Substitutions in an antibody Fv against an H-type lectin domain

The target is an H-type lectin domain-containing protein from an unclassified Epibacterium.

Target sequence: MRTTRLRNPRTSIVQGDVEVFSEFDSGGTMWTGEGERERRLHLRFDEAFAAPPAIHLTASLMDMDHAAAYRAELVAEEISAEGFDVVFRTWSDSRVARVRAAWMAIGDMPFEDDWDVE

Starting Fv (heavy chain H: and light chain L:, each numbered sequentially): VH: EVKLVESGGGLVKPGGSLKLSCAASGFTFSKYFMSWVRQSPEKRLEWVAEVSQKGNRKYYPDTVTGRFTISRDNAKNILYLEMSSLRSEDTAMYYCTRDDGDIGIPGGFAYWGQGTLVTVSA VL: DILLTQSPASLSASVGETVTITCRASENKSDNYAWYQQKQGKSPQLLVYNADTLAEGVPSRFSGSGSDTQFSLKINTLQPEDFGTYYCQHHYKYLWTFGGGTKLEIK

In silico complex, binder last:
């Protein structure tokens, strides 16, 4: 369990939605392949946080073949003040056509505006 | 239509300095990371700088770190590349590019200017 | 960081032939591979991004494929306007790496 303490008014919530992959039409290995498979997408924050933020990540779309077991792992990795990775994994005979993820980053932004008195 | 126009290239001696400009139009400039990519006389392509939407985050490869500075003026829609301590291997065509990675073209540069030539020779 | 080895370095082919250009990465970081076409005297033009997705306006005779460390650009039924130089490119985080290029010439 990880706790990130937020300090109002510095606290920012940054949200978005991203297509992790879409491989049905292209015949990509998430749809056509077997075994352990991974897709990784690096997301960049428009503005950097003061420190690595807390990330909440959830699938907003998961399009999988009904004929195989649903095997899906969706995680945030490489979390930094500047961005993070959205990582989707599947394995065995699962067939995944496409995935979209909704994400939220919560953390403190730096006091850059306080340095404009120069 | 998206348009990128580079300028400021020229002939300069080793150790010299030069400032390139890229005028942008046809899109909301401040919403995009912007980049510089150069092409050597041997036709090799090399990414040399990237800047965030507000201009406060800047990224460079080791080959130019400490010598090149990318910046932007969002009020004027101009991207800059300041080059110092220039070497003969910096001779190249310098292209301004828009980074569309946050809007559905991850990792690719869909829009390029026509380039401005920088020649570093004694 | 990633080294991209593009092969062949040059290729001669006739109109109507099908050709394949390959790009091999020294390690697997992401599938964010792009392909560019550059005609003499012009800026590079994006053909493929995300390894297998055609950029807008690119003819369907072009296709990208691959995974892990091996990626390919295939051009079906070459047309006269397809001759030029082709580059692969990899991107992860804040690093863009280009292949050495493949010159495609008319036979």
């Amino acid at each position: 369990m990880r706790t990130t303490r937020l300090r109002n008014p510095r606290t920012s919530i940054v949200q978005g939605d991203v297509e992790v992959f879409s491989e049905f039409d292209s015949g990509g290995t998430m749809w056509t392949g077997e075994g352990e498979r991974e897709r990784r997408l690096h997301l960049r924050f428009d503005e950097a946080f003061a420190a690595p933020p807390a990330i909440h990540l959830t699938a907003s779309l998961m399009d999988m073949d009904h004929a195989a077991a649903y095997r899906a792992e969706l995680v945030a990795e490489e979390i930094s003040a500047e961005g993070f990775d959205v990582v989707f994994r599947t394995w065995s005979d699962s067939r995944v056509a496409r995935v979209r993820a909704a994400w939220m980053a919560i953390g403190d932004m730096p006091f850059e505006d306080d340095w404009d008195v120069e | 239509e998206v348009k990128l126009v580079e300028s400021g290239g020229g002939l300069v001696k080793p150790g010299g300095s030069l400032k390139l400009s890229c005028a942008a139009s046809g899109f909301t400039f401040s919403k995009y990371f912007m980049s510089w990519v150069r092409q050597s006389p041997e036709k090799r392509l090399e990414w040399v700088a990237e800047v965030s939407q507000k201009g406060n985050r800047k990224y460079y490869p080791d080959t130019v770190t400490g010598r090149f500075t990318i910046s932007r003026d969002n009020a004027k829609n101009i991207l800059y590349l300041e080059m110092s301590s220039l070497r003969s291997e910096d001779t190249a065509m310098y292209y301004c590019t828009r980074d569309d990675g946050d809007i559905g073209i991850p990792g690719g540069f869909a829009y390029w200017g026509q380039g401005t030539l920088v020649t570093v020779s004694a | 960081d990633i080294l991209l080895t593009q092969s062949p370095a040059s290729l001669s082919a006739s109109v109507g032939e099908t050709v394949t250009i390959t790009c091999r990465a020294s390690e697997n970081k992401s599938d964010n591979y792009a392909w560019y076409q550059q005609k003499q005297g012009k800026s590079p033009q994006l053909l493929v991004y995300n390894a297998d997705t055609l950029a807008e306006g690119v003819p369907s005779r072009f296709s990208g494929s691959g995974s892990d460390t091996q990626f390919s650009l295939k051009i079906n039924t070459l047309q006269p306007e397809d001759f030029g130089t082709y580059y692969c490119q990899h991107h992860y985080k804040y690093l863009w790496t280009f292949g050495g290029g493949t010159k495609l010439e008319i036979k």

All structures and binding effects here are computational predictions, not experimental measurements.

Should L:p.Ser30Pro + L:p.Lys93Arg be avoided? L:Ser30 in CDR-L1 grazes target Arg40, while L:Lys93 in CDR-L3 rests on target His42 and forms a salt bridge with Glu78.

Result: Yes, predicted binding drops sharply from the starting design, and no reliable pose emerges. Arginine keeps the charge, so its shape or proline's backbone constraint may be responsible.

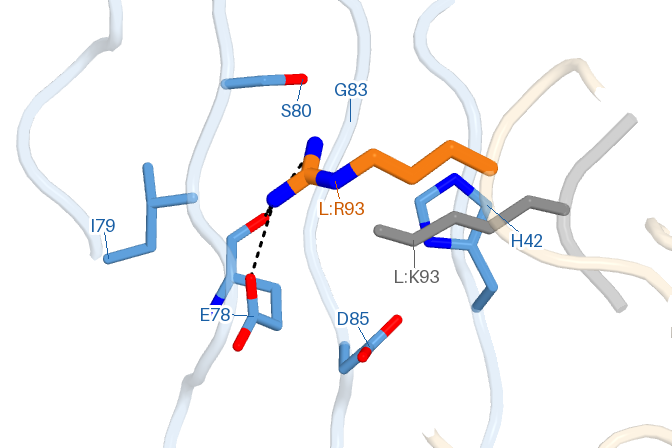
L:p.Lys93Arg near target His42 and Glu78, with the old side chain gray, the new one orange and target residues blue. Each close-up shows one of several predicted models, with close polar atoms joined by dashes; some don't hold up in repeat predictions, and the text doesn't count them.

What does H:p.Phe33Tyr + L:p.Tyr92Pro do to binding? H:Phe33 in CDR-H1 lies against target Arg44, and L:Tyr92 contacts target Arg40 and hydrogen-bonds to Asp85.

Result: It greatly impairs predicted binding, leaving the pose uncertain. Proline cannot supply tyrosine's hydrogen bond, though the hydroxyl added at H:33 could also contribute.

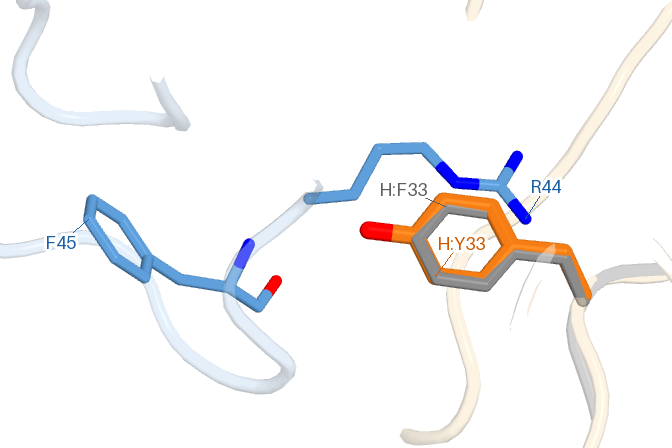
H:p.Phe33Tyr near target Arg44 and Phe45, overlaid on the earlier pose.

What is the expected outcome of H:p.Ile103Ser + H:p.Gly104Ser relative to the running best? Neither CDR-H3 residue touches the target steadily.

Result: Binding is likely improved, and this candidate becomes the running best. H:Ser103 settles against target Trp103 and H:Ser104 brushes Asp17, Val18 and Glu19, while L:Tyr94 loses contact with target Arg44. Small polar side chains may let the loop sit closer, but neither substitution can be credited alone.

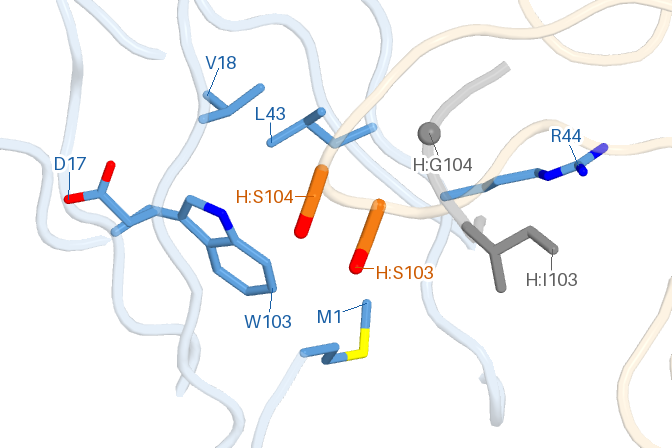
H:p.Ile103Ser + H:p.Gly104Ser near target Asp17, Val18 and Trp103, with the old binder overlaid on the new pose.

Should L:p.Lys93Tyr be avoided? The lysine lies on target His42 and pairs with Glu78.

Result: Yes, predicted binding drops. The tyrosine contacts target His42, Ser80 and Gly83 and hydrogen-bonds to Ser80 and the Glu78 backbone, but the salt bridge is gone. H:Gln53 and H:Arg57 also lose hydrogen bonds to the target. The new contacts apparently cannot make up for these losses.

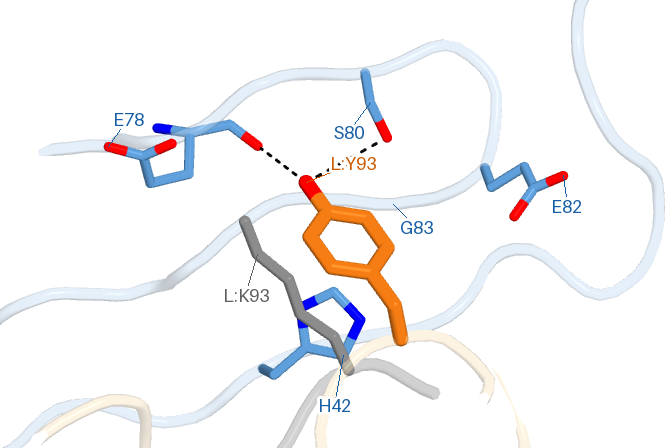
L:p.Lys93Tyr near target His42, Glu78 and Ser80.

How does H:p.Tyr59Ile + L:p.Ser30Arg affect binding? H:Tyr59 in CDR-H2 hydrogen-bonds to target Glu82, and L:Ser30 sits at the edge of target Arg40.

Result: It impairs predicted binding. The isoleucine makes no lasting contact, and the arginine presses its positive charge close to target Arg40. The pose shifts, and although H:Ser52 gains contact with target Asp46, H:Lys54 loses its salt bridge to Glu47. Charge repulsion and the missing polar partner for Glu82 are both plausible causes.

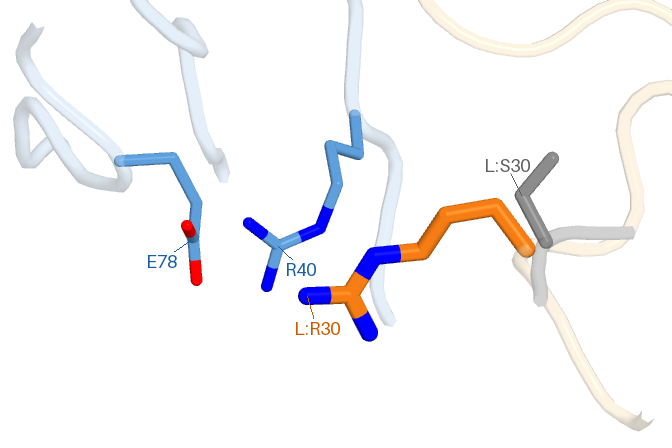
L:p.Ser30Arg near target Arg40 and Glu78, with the old binder overlaid on the new pose.

How is H:p.Arg57Tyr + L:p.Lys93Leu expected to compare with the running best? H:Arg57 hydrogen-bonds to the backbone of target Phe45 and Asp46 and leans on Ala48 and Glu82. L:Lys93 pairs with target Glu78.

Result: Binding is likely much impaired, and the model cannot place the antibody with confidence. Both substitutions remove positive charge beside acidic target residues, which probably matters.

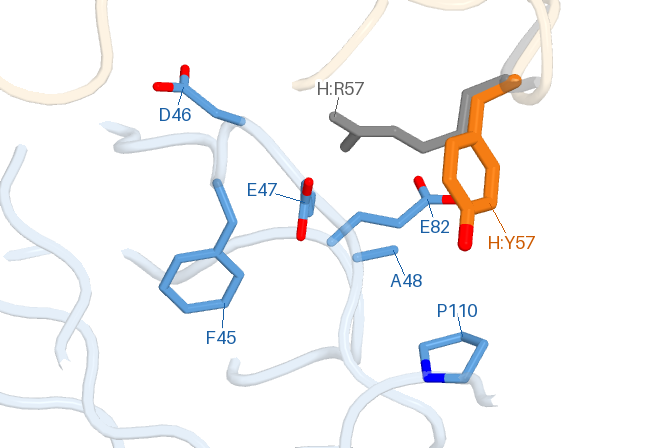
H:p.Arg57Tyr near target Phe45, Asp46 and Glu82, overlaid on the earlier pose.

Should H:p.Arg57Gly + H:p.Gly101Asp + L:p.Lys93His be avoided? H:Arg57 reaches the target's Phe45–Asp46 backbone, the H:Gly101 backbone hydrogen-bonds to target Arg44, and L:Lys93 bridges to target Glu78.

Result: Yes, predicted binding falls steeply, with no dependable pose. Glycine has no side chain to reach with, histidine is short and mostly uncharged, and aspartate may strain CDR-H3. Their effects cannot be separated.

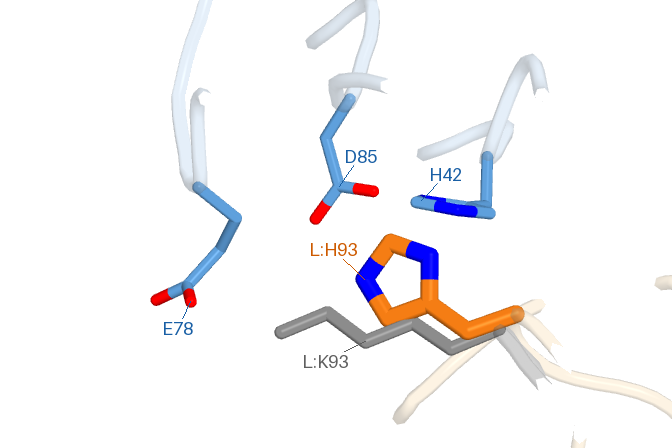
L:p.Lys93His near target His42, Glu78 and Asp85, overlaid on the earlier pose.

What does H:p.Phe33Glu + L:p.Tyr92Asn do to binding? H:Phe33 flanks target Arg44, while L:Tyr92 now lies against target His42 and Asp85, hydrogen-bonding to the latter.

Result: It severely impairs predicted binding, and the pose is unresolved. Glutamate could in principle pair with arginine, but both substitutions remove rings, whose flat packing surfaces may matter more.

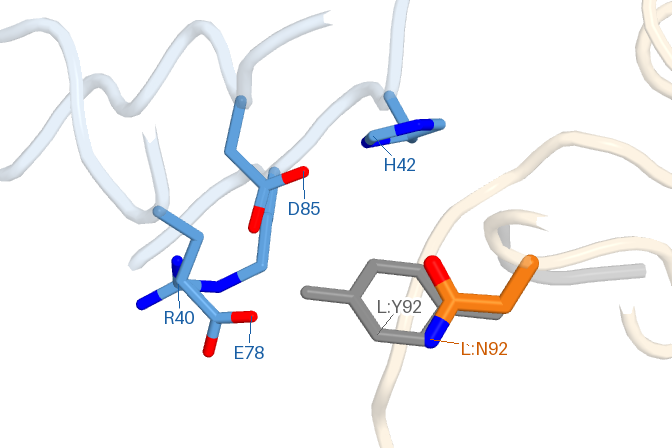
L:p.Tyr92Asn near target Arg40, His42 and Asp85.

What outcome is expected for H:p.Arg57Lys + H:p.Tyr59Lys + H:p.Gly101Ser against the running best? The original residues hydrogen-bond, respectively, to the target's Phe45–Asp46 backbone, Glu82 and Arg44.

Result: Binding is likely far weaker. H:Lys57 hydrogen-bonds to the backbone of target Phe45 and Glu82, H:Lys59 forms a salt bridge with Glu82, and H:Ser101 hydrogen-bonds to Arg44. However, the pose moves, breaking the links from H:Gln53 to target Asp46 and from H:Lys54 to Glu47. That displacement may outweigh the favorable local pairings.

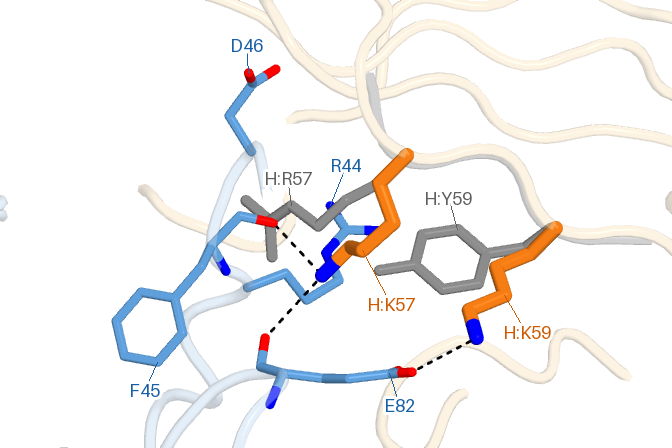
H:p.Arg57Lys + H:p.Tyr59Lys near target Phe45, Asp46 and Glu82, with the old binder overlaid on the new pose.

Should H:p.Phe33Ser + H:p.Arg57Pro + L:p.Lys93Arg be avoided? These positions contact target Arg44, the Phe45–Asp46 backbone, and His42 and Glu78, respectively.

Result: Yes, predicted binding drops heavily, and no convincing pose is found. Serine gives up the ring and proline cannot donate hydrogen bonds, so several anchors probably weaken together.

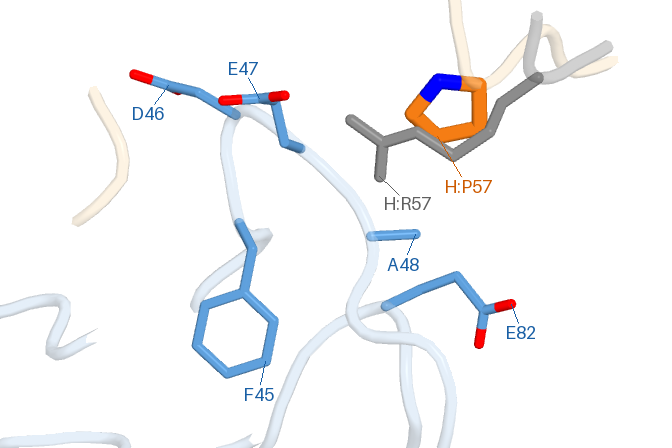
H:p.Arg57Pro near target Phe45, Asp46 and Glu82.

How does L:p.Ser30Tyr affect binding? The serine only skims target Arg40.

Result: It impairs predicted binding, even though the tyrosine lies against Arg40 and hydrogen-bonds to it. These contacts do not explain the decline, although the position may simply suit a small residue.

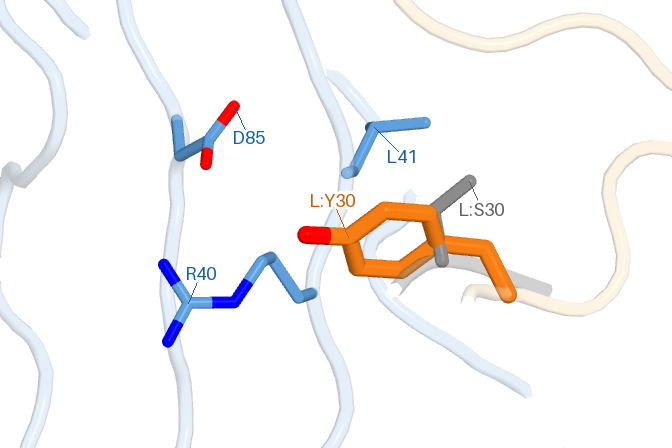
L:p.Ser30Tyr near target Arg40, Leu41 and Asp85.

What is the expected outcome of H:p.Glu50Ala + H:p.Ser104Leu relative to the running best? H:Glu50 forms a salt bridge with target Arg44, and H:Ser104 brushes target Asp17, Val18 and Glu19.

Result: Binding is likely greatly impaired, with no trustworthy pose. Removing an acidic partner of Arg44 is a plausible cause, though leucine may also crowd CDR-H3.

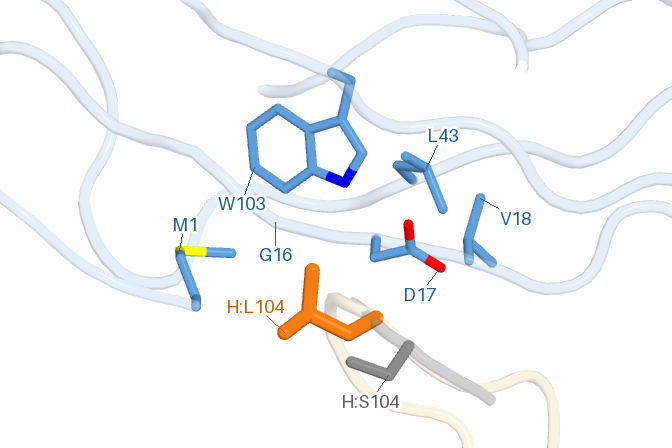
H:p.Ser104Leu near target Asp17, Val18 and Trp103.

Should H:p.Ile105Leu be avoided? This CDR-H3 isoleucine has no stable contact with the target.

Result: Not necessarily; it is predicted to be neutral, and the running best stands. Leucine just reaches target Val18, and L:Asp31 gains packing against target Arg39. Exchanging similar hydrophobic residues at the periphery seems to matter little.

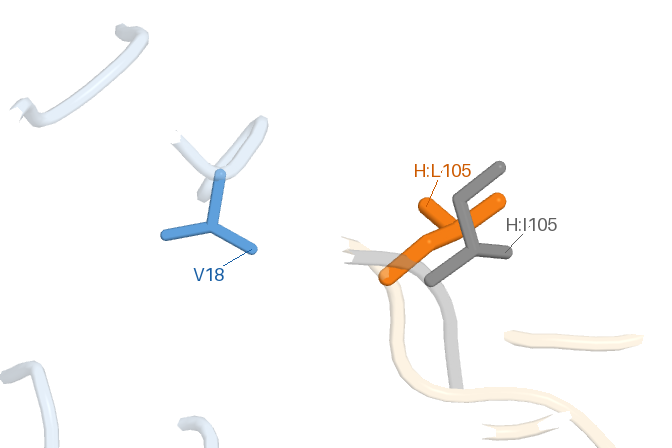
H:p.Ile105Leu near target Val18.

What does L:p.Asp31Asn do to binding? The CDR-L1 aspartate forms a salt bridge with target Arg39.

Result: It leaves predicted binding about unchanged and is not carried forward. Asparagine only grazes target Arg39 and Arg40, so the salt bridge appears dispensable, perhaps because water competes for those charges.

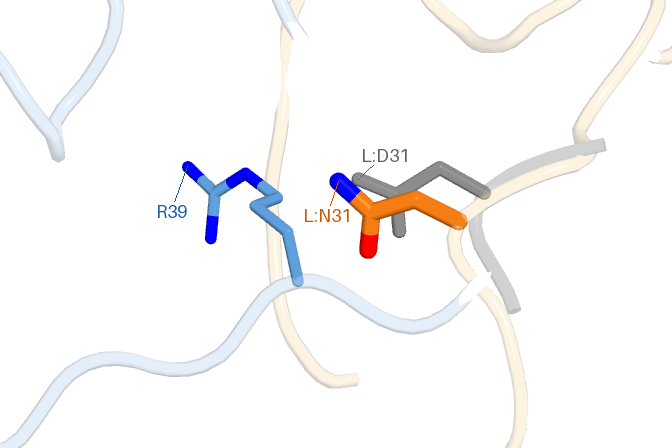
L:p.Asp31Asn near target Arg39.

How is H:p.Phe33Tyr + H:p.Ser104Tyr + L:p.Tyr92Asp expected to compare with the running best? H:Phe33 rests on target Arg44, H:Ser104 lightly touches target Asp17 through Glu19, and L:Tyr92 contacts target His42 and Asp85.

Result: Binding is likely much impaired, and the placement is unreliable. The new aspartate could repel target Asp85, while the heavy-chain tyrosines may be too bulky.

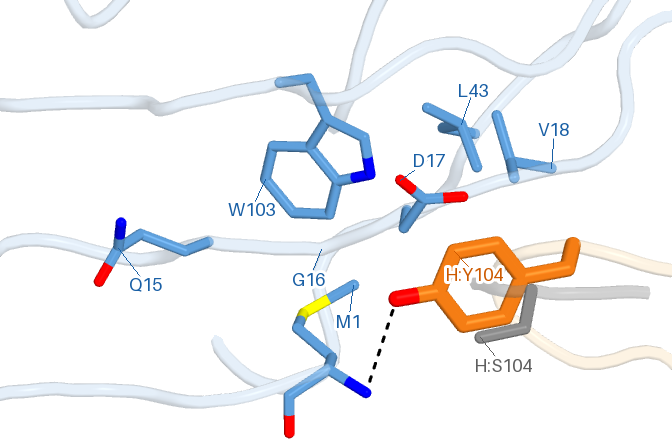
H:p.Ser104Tyr near target Asp17, Val18 and Trp103.

Should L:p.Asp52Gly be avoided? This CDR-L2 aspartate makes only marginal contact with target Ser26.

Result: No, it boosts predicted binding and joins the running best. Glycine makes no steady contact, but L:Ser30 and L:Asp31 settle against target Arg40 and Arg39. H:Gln53 switches its hydrogen bond to the backbone of target Asp46, while H:Arg57 loses its bonds to the target backbone. The benefit seems indirect, perhaps from greater loop freedom or less negative charge near an acidic target.

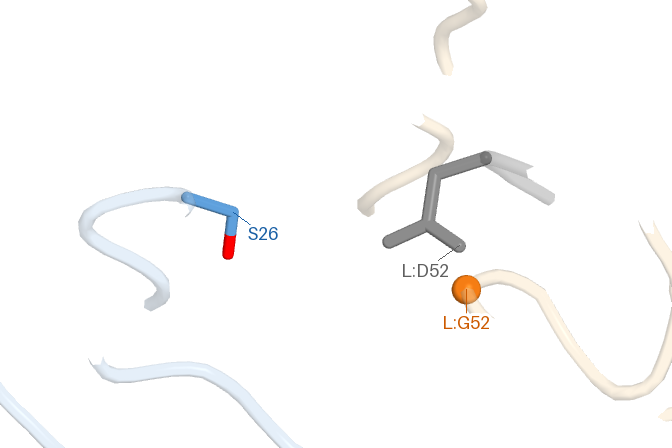
L:p.Asp52Gly near target Ser26.

How does H:p.Gly55Arg + H:p.Tyr59Arg + H:p.Ser103Ala affect binding? H:Gly55 skims target Asp116, and H:Tyr59 now only grazes target Glu82. H:Ser103 rests on target Trp103 and shares a backbone hydrogen bond with Arg44.

Result: It enhances predicted binding and becomes the running best. H:Arg59 forms a salt bridge with target Glu82, H:Arg55 brushes Asp116 and Glu118, and H:Ala103 keeps only light contact with Arg44 and Trp103. H:Arg57 regains its bond to the target Asp46 backbone, and H:Phe33 gains contact with Asp46. Added positive charge plausibly suits this acidic surface, but no substitution is isolated, and the lysine tried at H:59 made the same bridge in a much poorer candidate.

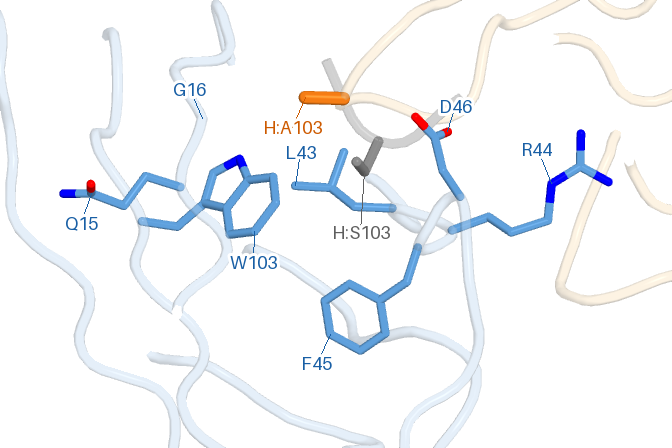
H:p.Ser103Ala near target Leu43, Arg44 and Trp103.

The best design overall carries H:p.Gly55Arg + H:p.Tyr59Arg + H:p.Ile103Ala + H:p.Gly104Ser + L:p.Asp52Gly. It is predicted to bind far better than the start, with moderate confidence in the modelled interface.

Final sequences: VH: EVKLVESGGGLVKPGGSLKLSCAASGFTFSKYFMSWVRQSPEKRLEWVAEVSQKRNRKRYPDTVTGRFTISRDNAKNILYLEMSSLRSEDTAMYYCTRDDGDASIPGGFAYWGQGTLVTVSA VL: DILLTQSPASLSASVGETVTITCRASENKSDNYAWYQQKQGKSPQLLVYNAGTLAEGVPSRFSGSGSDTQFSLKINTLQPEDFGTYYCQHHYKYLWTFGGGTKLEIK

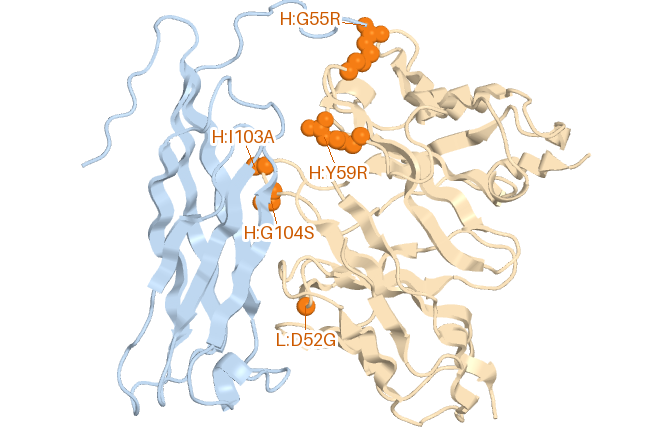
The whole final complex, with the target pale blue, the binder pale orange and side chains that differ from the start as orange spheres.

What does this target want from a binder? The predictions favor surrounding target Arg44 with the ring of H:Phe33 and the acidic side chains of H:Glu50 and H:Asp99. They favor a basic CDR-H2, with H:Lys54 at target Glu47, H:Arg57 at the Asp46 backbone and H:Arg59 at Glu82, alongside polar H:Gln53 at Asp46. Around target His42, they favor L:Tyr92 hydrogen-bonding to Asp85 and L:Lys93 pairing with Glu78, while CDR-L1 runs along target Arg39 through His42.

The predictions also favor small residues at H:103, H:104, L:30 and L:52, and tolerate leucine at H:105 and asparagine at L:31. They discourage replacing H:Phe33, H:Glu50, H:Arg57, L:Tyr92 or L:Lys93, though only L:Lys93 among these is tested alone. They likewise discourage bulk or positive charge beside target Arg40, and extra contacts gained at the cost of an established pose.